# Editing a nanobody against an Alphaproteobacteria acyltransferase

Target, an acyltransferase from Alphaproteobacteria: MRGKLLFFLGAFANGSGSKIVFGRGLRMINSKALKLGERVNFGVMARLECYGQNDAPETLISIGSGTSFGDYCHIGSTTGVKIGRNVLGGSNILIVDHNHGSPSSDLKNKISLEPRNRPLSSKGPITINDNVWIGDNCVILSGVEIGEGAIIAANSVVTSDVAPFELFIKR

Starting nanobody, numbered sequentially along the chain: QVQLQESGGGLVQPGGSLRLSCAASGDVSSIEVMGWYRQSPGKQRELVATIVRARGTNHVYSVKGRFTISRENAKNAWYLQMNSLKPEDTGVYYCHALDKGNEQSWGQGTQVTVSS

Folding the sequences together gives this model.
Amino acid sequence: MRGKLLFFLGAFANGSGSKIVFGRGLRMINSKALKLGERVNFGVMARLECYGQNDAPETLISIGSGTSFGDYCHIGSTTGVKIGRNVLGGSNILIVDHNHGSPSSDLKNKISLEPRNRPLSSKGPITINDNVWIGDNCVILSGVEIGEGAIIAANSVVTSDVAPFELFIKR
Amino acid sequence: QVQLQESGGGLVQPGGSLRLSCAASGDVSSIEVMGWYRQSPGKQRELVATIVRARGTNHVYSVKGRFTISRENAKNAWYLQMNSLKPEDTGVYYCHALDKGNEQSWGQGTQVTVSS
Repeated sequence: MRGKLLFFLGAFANGSGSKIVFGRGLRMINSKALKLGERVNFGVMARLECYGQNDAPETLISIGSGTSFGDYCHIGSTTGVKIGRNVLGGSNILIVDHNHGSPSSDLKNKISLEPRNRPLSSKGPITINDNVWIGDNCVILSGVEIGEGAIIAANSVVTSDVAPFELFIKR
Repeated sequence: QVQLQESGGGLVQPGGSLRLSCAASGDVSSIEVMGWYRQSPGKQRELVATIVRARGTNHVYSVKGRFTISRENAKNAWYLQMNSLKPEDTGVYYCHALDKGNEQSWGQGTQVTVSS
């Protein structure tokens, strides 16, 4: 696992302009693959983790200006996570473009191969376009594009594309 | 359960204004998303504007700059101010709510007609 852990102060002056704010407990991996716009905010215990891969793009997480997330949000990227401008996220959101192998193979070989030792896999990068709202406790999985202005209702698991301005409710 | 009732629709000339009202009743404390949609004949219902409650604050989004959604904090109501109306704004306007359990509520709709 490569990367640097960077910690930011949780308190800021109320200046306008380019400030980036994280609450306490920020965890970053490979921060040089992370691009943040102006006025990006995260709450406490954020995790922004770029997992280097052989063919990964130079930027693995990009977050556009004005985008804000609440507490305990986790973004993990192996192929790319692009988040647009003015995205509003709640708390406890997971955005990951990868996993550790097939769950069904785990049931048969649980003792012989622990999940953390399995190779990462991905259905492709994640794109979250401008002005999207993501409710609390949502999960956004690999290969998903979420259209501009879409609303992702709380407690949703997004496994397929969402049209612009669509209200997505997991059913 | 949330029940919604629209009012304020009607006939207006191009360039005019209308203010739609949505009154909510029932379990209104559970509402997280408040919105307005519209539907022209033969078309799908489309988003016009929303208010999203996140982290104790309201966040407003409107698809068109001529339309403004607002909420009265003391009332269980939200509004759509429509200015500089054009004939293509003609349609049935629906208020919409999404609660914490992800249940949607819709009003019955109010007709807005923009013609000379």

All structures and effects on binding described here come from a prediction model, not from laboratory measurement.

## Trial 1: Arg55→Ile

Binder Arg55, in CDR2, hydrogen-bonds to target Ser68 and the Gly89 backbone and packs against Gly70. With Arg55→Ile, predicted binding is far down on the parent, here the starting design. No reliable pose emerges, probably because isoleucine has neither arginine's reach nor its hydrogen-bond donors. Arg55 stays.

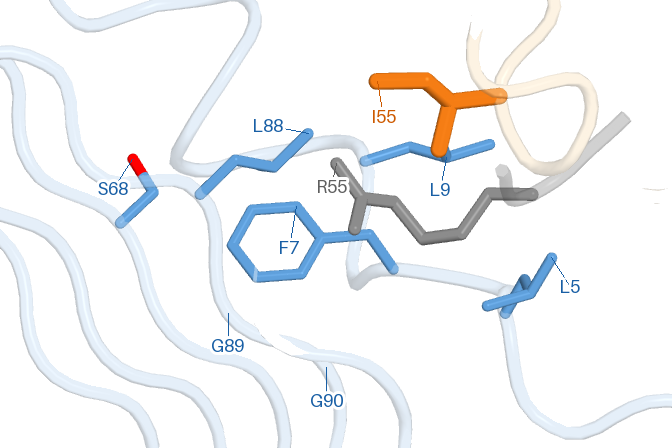
Arg55→Ile near target Ser68, Leu88 and Gly89, with the old side chain gray, the new one orange and target residues blue. Only one of the repeated predictions is pictured each time, with dashes for its possible hydrogen bonds; the description keeps to bonds found in a majority of the models.

## Trial 2: Val33→Phe and Asn102→Tyr

Binder Val33, in CDR1, rests on target Trp133, while Asn102, in CDR3, hydrogen-bonds to the target's Ala154 backbone and packs on Ile169. For this variant, predicted binding deteriorates sharply. The model cannot place it with confidence. Either ring might crowd its site, and neither is kept.

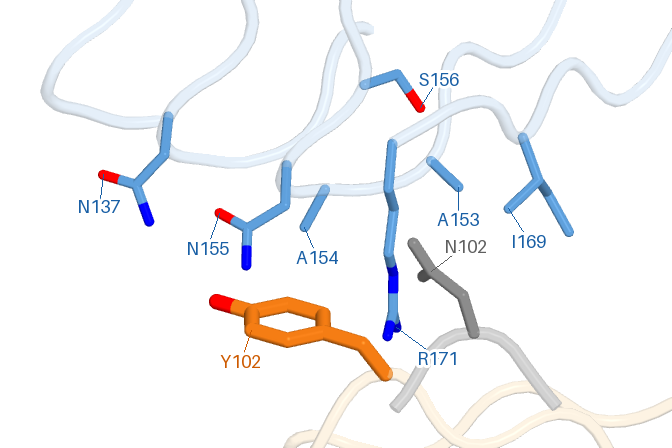
Asn102→Tyr with target Ala154, Asn155 and Ile169.

## Trial 3: Val33→Leu

This edit lengthens the binder side chain lying against target Trp133. Per the model, binding moves upward. Leu33 reaches both Trp133 and Ile151, while binder Thr50 loses its packing on Ile151. A slightly longer aliphatic chain seems to suit this hydrophobic patch, and the variant becomes the parent.

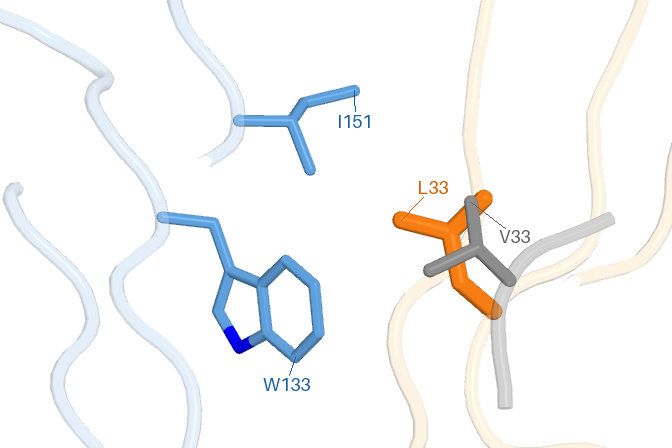
Val33→Leu with target Trp133 and Ile151.

## Trial 4: Gln104→Leu

Binder Gln104, in CDR3, lies against target Leu167 and Ile169. With leucine in place, the binder is predicted to underperform the parent badly. There is no dependable pose. Leucine looks a natural partner for these hydrophobic residues, so the contacts do not explain the loss. Gln104 remains.

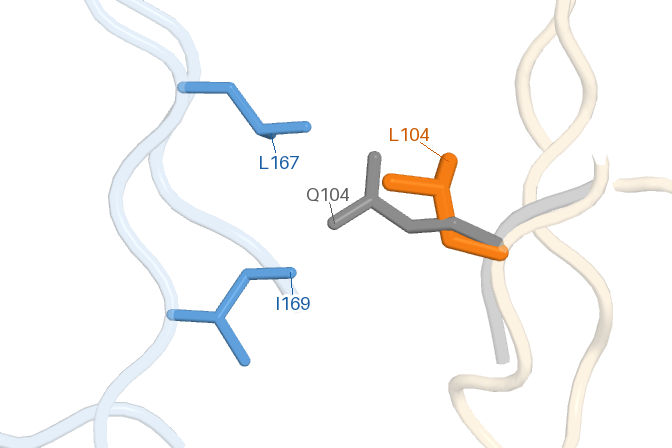
Gln104→Leu, laid onto the parent's pose, with target Leu167 and Ile169.

## Trial 5: Leu98→Phe and Asn102→His

Binder Leu98 only grazes target Ala153, Leu167 and Ile169, and Asn102 holds the Ala154 backbone. These edits send predicted binding far below the parent's. The pose is uncertain. Two rings may be more than CDR3 can accommodate here, and both are discarded.

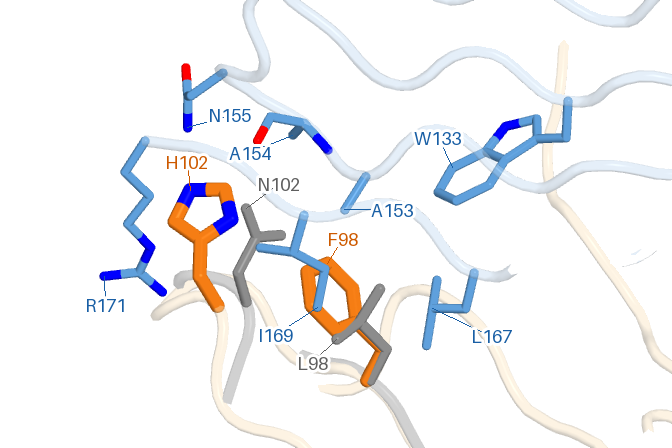
Leu98→Phe and Asn102→His, laid onto the parent's pose, near target Ala153, Ala154, Leu167 and Ile169.

## Trial 6: Gly101→Leu and Asn102→Gln

Binder Gly101 has no steady contact, while Asn102 engages target Ala154 and Ile169. For this pair, modelled binding deteriorates. Gln102 preserves both interactions and Leu101 finds no partner. Elsewhere, binder His59 picks up target Trp133 as Leu33 loses it. The longer amide or the missing glycine may strain the loop, and the parent stands.

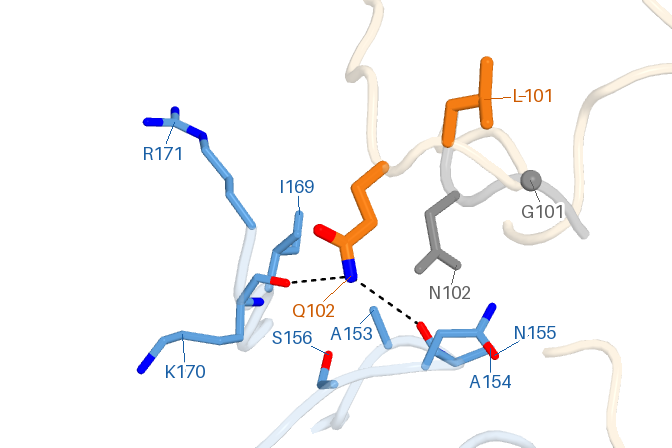
Gly101→Leu and Asn102→Gln near target Ala154 and Ile169.

## Trial 7: Leu33→Trp and Asn102→Trp

Binder Leu33 covers target Trp133 and Ile151, and Asn102 sits at Ala154 and Ile169. Per the model, binding after these edits moves steeply downward. No convincing complex forms. The indoles are plausibly too bulky, though their effects cannot be separated, and both are dropped.

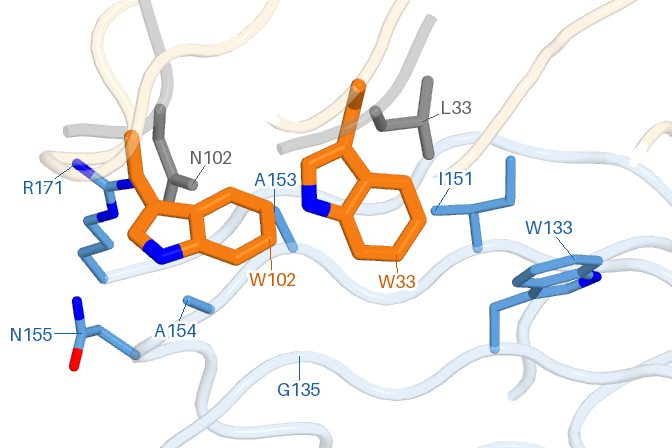
Leu33→Trp and Asn102→Trp with target Trp133, Ile151 and Ala154.

## Trial 8: Val52→Thr and Glu103→Ser

Binder Val52, in CDR2, packs on target Trp133, and Glu103 has no lasting contact. With both edits in place, the binder is expected to underperform the parent.

Thr52 touches target Leu88 and Trp133, while Ser103 stays free. Binder Val60 gains packing on target Phe165, and Tyr61 packs on and hydrogen-bonds to target Glu148. However, binder Ala54 leaves Leu88, and Arg55 loses its Ser68 bond and Gly70 packing. A hydroxyl on the hydrophobic patch may unsettle CDR2. Neither edit is kept.

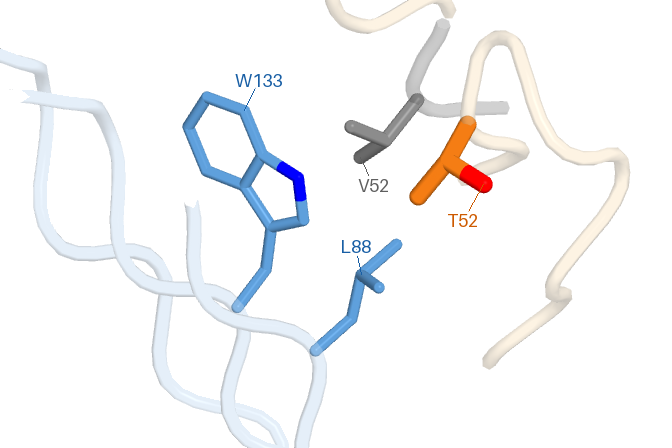
Val52→Thr with target Leu88 and Trp133.

## Trial 9: Leu33→Tyr

Leu33, which spans target Trp133 and Ile151, is the only binder residue changed. Tyrosine here puts predicted binding far down on the parent. It retains Ile151 but loses Trp133, suggesting that a rigid ring fits less well than a flexible aliphatic chain. Leu33 stays.

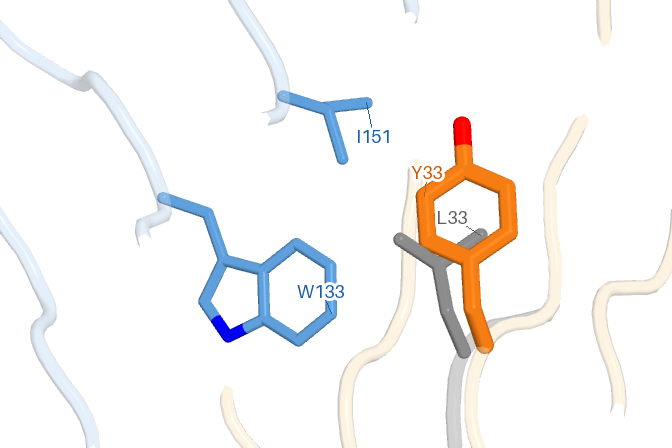
Leu33→Tyr with target Trp133 and Ile151.

## Trial 10: Asn102→Pro

Binder Asn102 supplies the hydrogen bond to target Ala154 and the packing on Ile169. For the proline variant, predicted binding deteriorates severely. Pro102 merely brushes target Arg171, and binder Ala54 comes off Leu88. Proline cannot donate a hydrogen bond and restricts the backbone, either of which could dislodge the loop. The parent is unchanged.

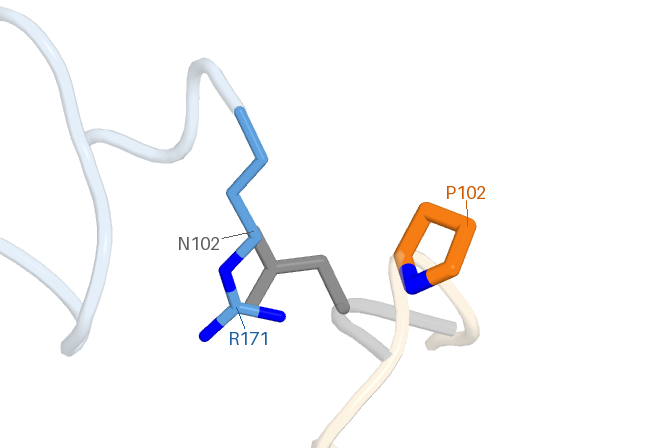
Asn102→Pro with target Arg171, the old binder laid onto the new pose.

## Trial 11: Thr50→Gly, Arg55→Leu and Gly101→Val

Binder Thr50 skims target Ile151, Arg55 engages Ser68, Gly70 and Gly89, and Gly101 makes no steady contact. Per the model, binding moves downward.

Leu55 packs on target Leu88 without any hydrogen bonds, and Gly50 and Val101 have no stable partners. Binder Leu33 also loses target Trp133, and Tyr61 loses Asn131. Removing arginine is a likely cause, given trial 1, but the other edits may contribute. None is retained.

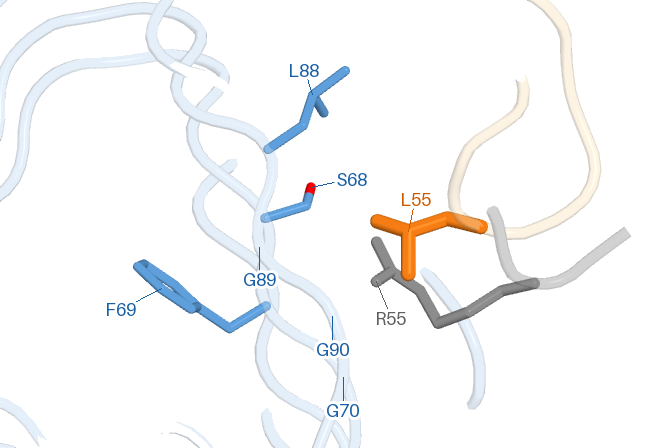
Arg55→Leu with target Ser68, Gly70, Leu88 and Gly89.

## Trial 12: Asn102→His

Histidine now replaces binder Asn102 on its own, against target Ala154 and Ile169. With it in place, the binder is predicted to fall far short of the parent.

Yet His102 keeps both interactions, packs on target Asn155 and Arg171, and hydrogen-bonds to Arg171. Binder Thr50 also regains Ile151, and Arg55 bonds to the target's Phe69 backbone. The contacts do not explain this result, and evidently having more of them is no guarantee. Asn102 stays.

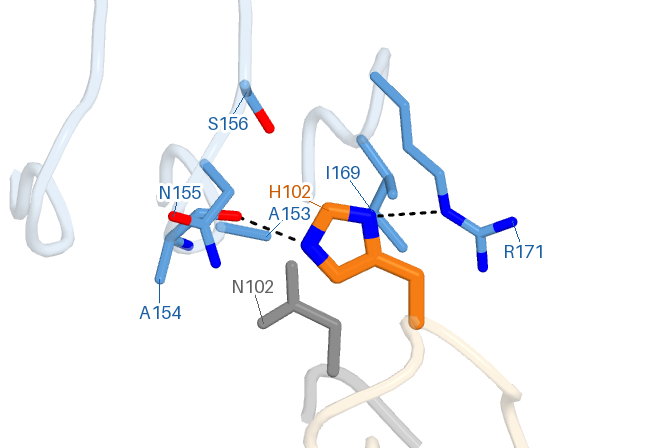
Asn102→His with target Ala154, Asn155, Ile169 and Arg171.

## Trial 13: Glu32→Asn, Val52→Ile and Asn58→Met

Binder Glu32 and Val52 both lean on target Trp133, while Asn58 has no steady partner. Together, the edits take predicted binding up from the parent.

Ile52 holds Trp133 and extends to Ile151, whereas Asn32 and Met58 make no lasting contact. Fuller hydrophobic packing is a plausible reason, as is removing a charge beside the tryptophan, but no edit is isolated. All three carry into the new parent.

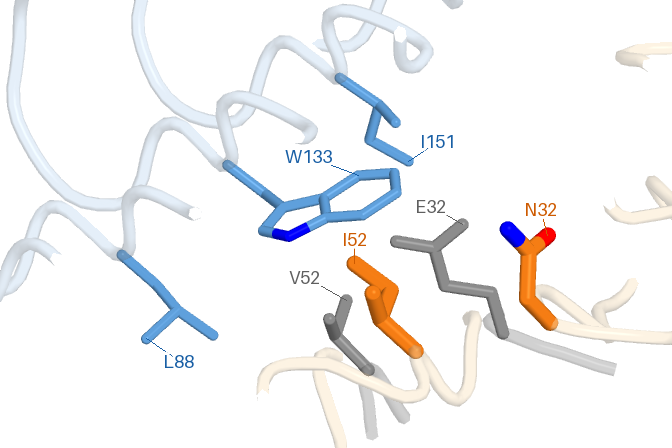
Val52→Ile and Glu32→Asn near target Leu88, Trp133 and Ile151.

## Trial 14: Ile52→Thr, Leu98→Val and Gly101→Val

Binder Ile52 bridges target Trp133 and Ile151. Leu98 lightly touches Ala153, Leu167 and Ile169, and Gly101 grazes Arg171. For this variant, computed binding deteriorates greatly. No trustworthy pose remains. Threonine may weaken the hydrophobic packing, or the valines may distort CDR3. All three edits are dropped.

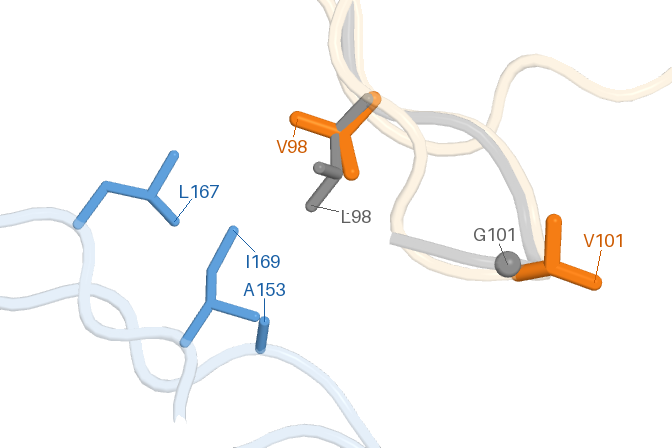
Leu98→Val and Gly101→Val, laid onto the parent's pose, near target Ala153, Leu167 and Ile169.

## Trial 15: Arg53→Ile and Ala54→Gly

In CDR2, binder Arg53 brushes target Trp133 and Ala54 packs on Leu88. Per the model, binding after these edits moves upward.

Neither new residue makes a steady contact, but their neighbors do. Binder Arg55 adds a bond to the target's Ser68 backbone and packing on Phe69, and Met58 settles onto Leu88. Meanwhile, binder Leu33, His59 and Tyr61 release target Trp133, Leu88 and Asn131, respectively. The benefit is probably indirect, perhaps because glycine lets the loop reseat. The pair goes forward as the new parent.

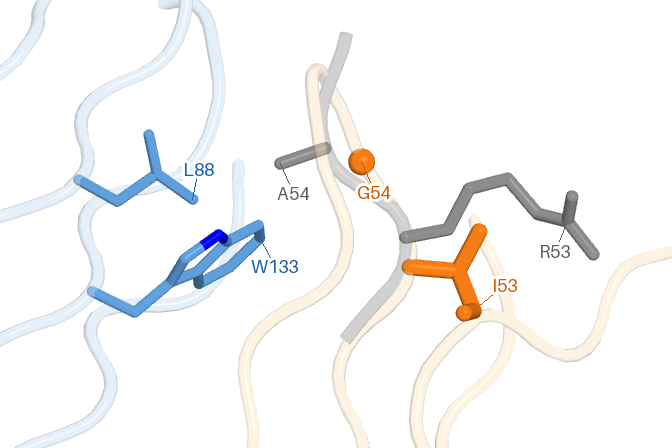
Arg53→Ile and Ala54→Gly near target Leu88 and Trp133.

## Trial 16: Thr57→Ile, Met58→Asn and Gln104→Leu

Binder Thr57 has no steady contact, Met58 now lies across target Leu88, Asn131, Val132 and Trp133, and Gln104 rests on Ile169. With these edits in place, the binder is expected to trail the parent by a wide margin.

The pose shifts. Ile57 and Asn58 find no partner, while Leu104 packs on target Leu167 and Ile169. Binder His59 gains target Leu88 and Val63 gains Phe165, but Arg55 loses the Ser68 backbone and Phe69, and Val60 loses Gly149. Losing methionine's packing probably hurts, although Gln104→Leu was damaging alone in trial 4. The parent stands.

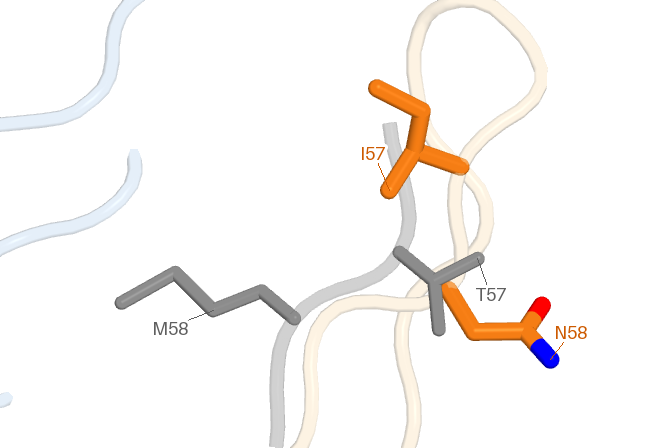
Met58→Asn and Thr57→Ile, the old binder laid onto the new pose, with no target residue close enough to draw.

## Trial 17: Leu33→Phe and Gly56→Thr

Binder Leu33 packs on target Ile151, and Gly56 just reaches Leu88. These edits leave predicted binding far below the parent's, with no well-defined pose. That fits the other aromatics tried at position 33, though threonine could also constrain CDR2. Neither is kept.

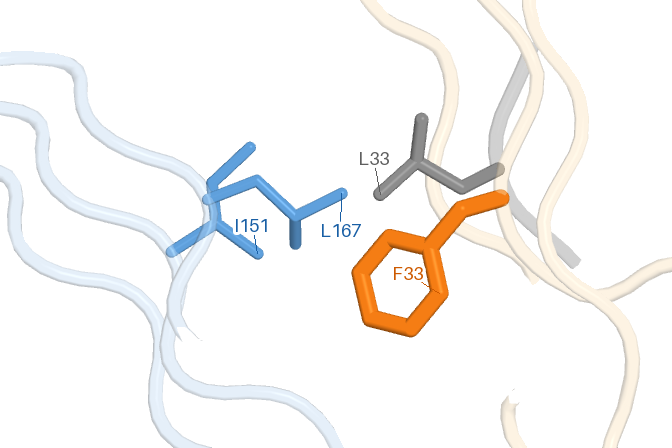
Leu33→Phe with target Ile151 and Leu167.

## Trial 18: Ile52→Leu and Asn102→Val

Binder Ile52 sits on target Trp133 and Ile151, and Asn102 on Ala154 and Ile169. For this variant, predicted binding deteriorates steeply, and the model finds no secure placement. Valine lacks asparagine's hydrogen-bonding side chain, and leucine's different branching may fit poorly. Both edits are dropped.

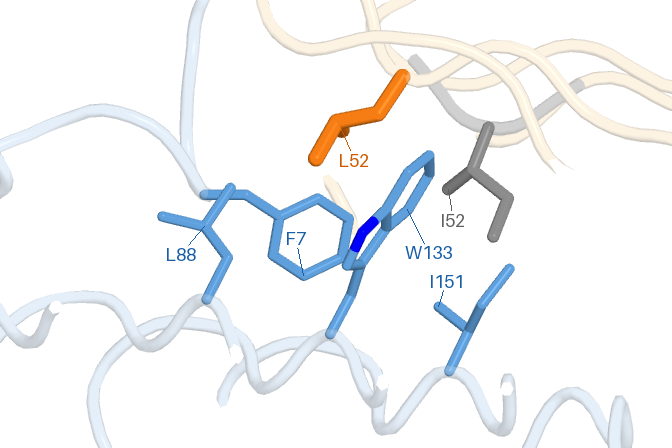
Ile52→Leu with target Leu88, Trp133 and Ile151.

## The final design

The best design is the trial 15 variant, carrying Glu32→Asn, Val33→Leu, Val52→Ile, Arg53→Ile, Ala54→Gly and Asn58→Met. It is predicted to bind far better than the start, with a confidently modelled interface.

Final sequence: QVQLQESGGGLVQPGGSLRLSCAASGDVSSINLMGWYRQSPGKQRELVATIIIGRGTMHVYSVKGRFTISRENAKNAWYLQMNSLKPEDTGVYYCHALDKGNEQSWGQGTQVTVSS

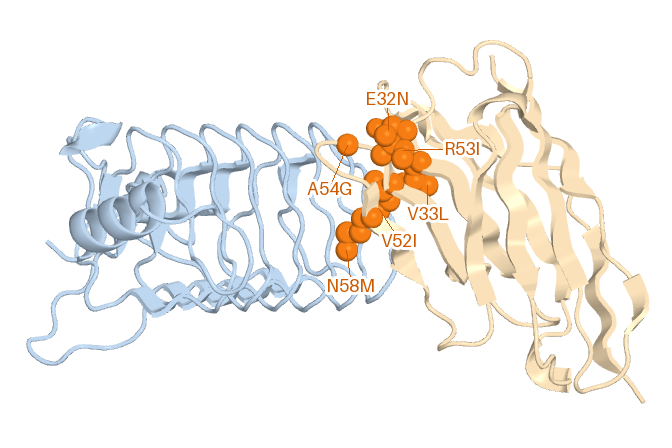
The final complex, with the target pale blue, the binder pale orange and side chains that differ from the start as orange spheres.

## What this target wants from a binder

The predictions favor medium-sized, nonaromatic hydrophobic side chains over the target's central patch. Binder Leu33 packs on Ile151, Ile52 on Trp133 and Ile151, and Met58 on Leu88 and Asn131 through Trp133. Of these, only Leu33 shows its benefit in isolation. The binder's framework extends the interface, with Leu47, Val60 and Ser62 on target Phe165, and Val60 also on Gly149.

They also favor keeping the polar anchors. Binder Arg55 has the length and donors to bond to target Ser68 and the Gly89 backbone while lying along Phe69 and Gly70. Asn102 offers a compact amide at the target's Ala154 backbone and packs on Ile169, as does Gln104. Glycine at binder position 54, tried only alongside Ile53, may help CDR2 seat itself.

The changes to avoid, by these predictions, are aromatics at binder position 33, aliphatic replacements for Arg55, leucine at 104 and substitution of Asn102, where even histidine's extra contacts do not help. Threonine or leucine at 52 and replacements for Leu98 or Gly101 also look unfavorable, though they were tried only in combination with other edits.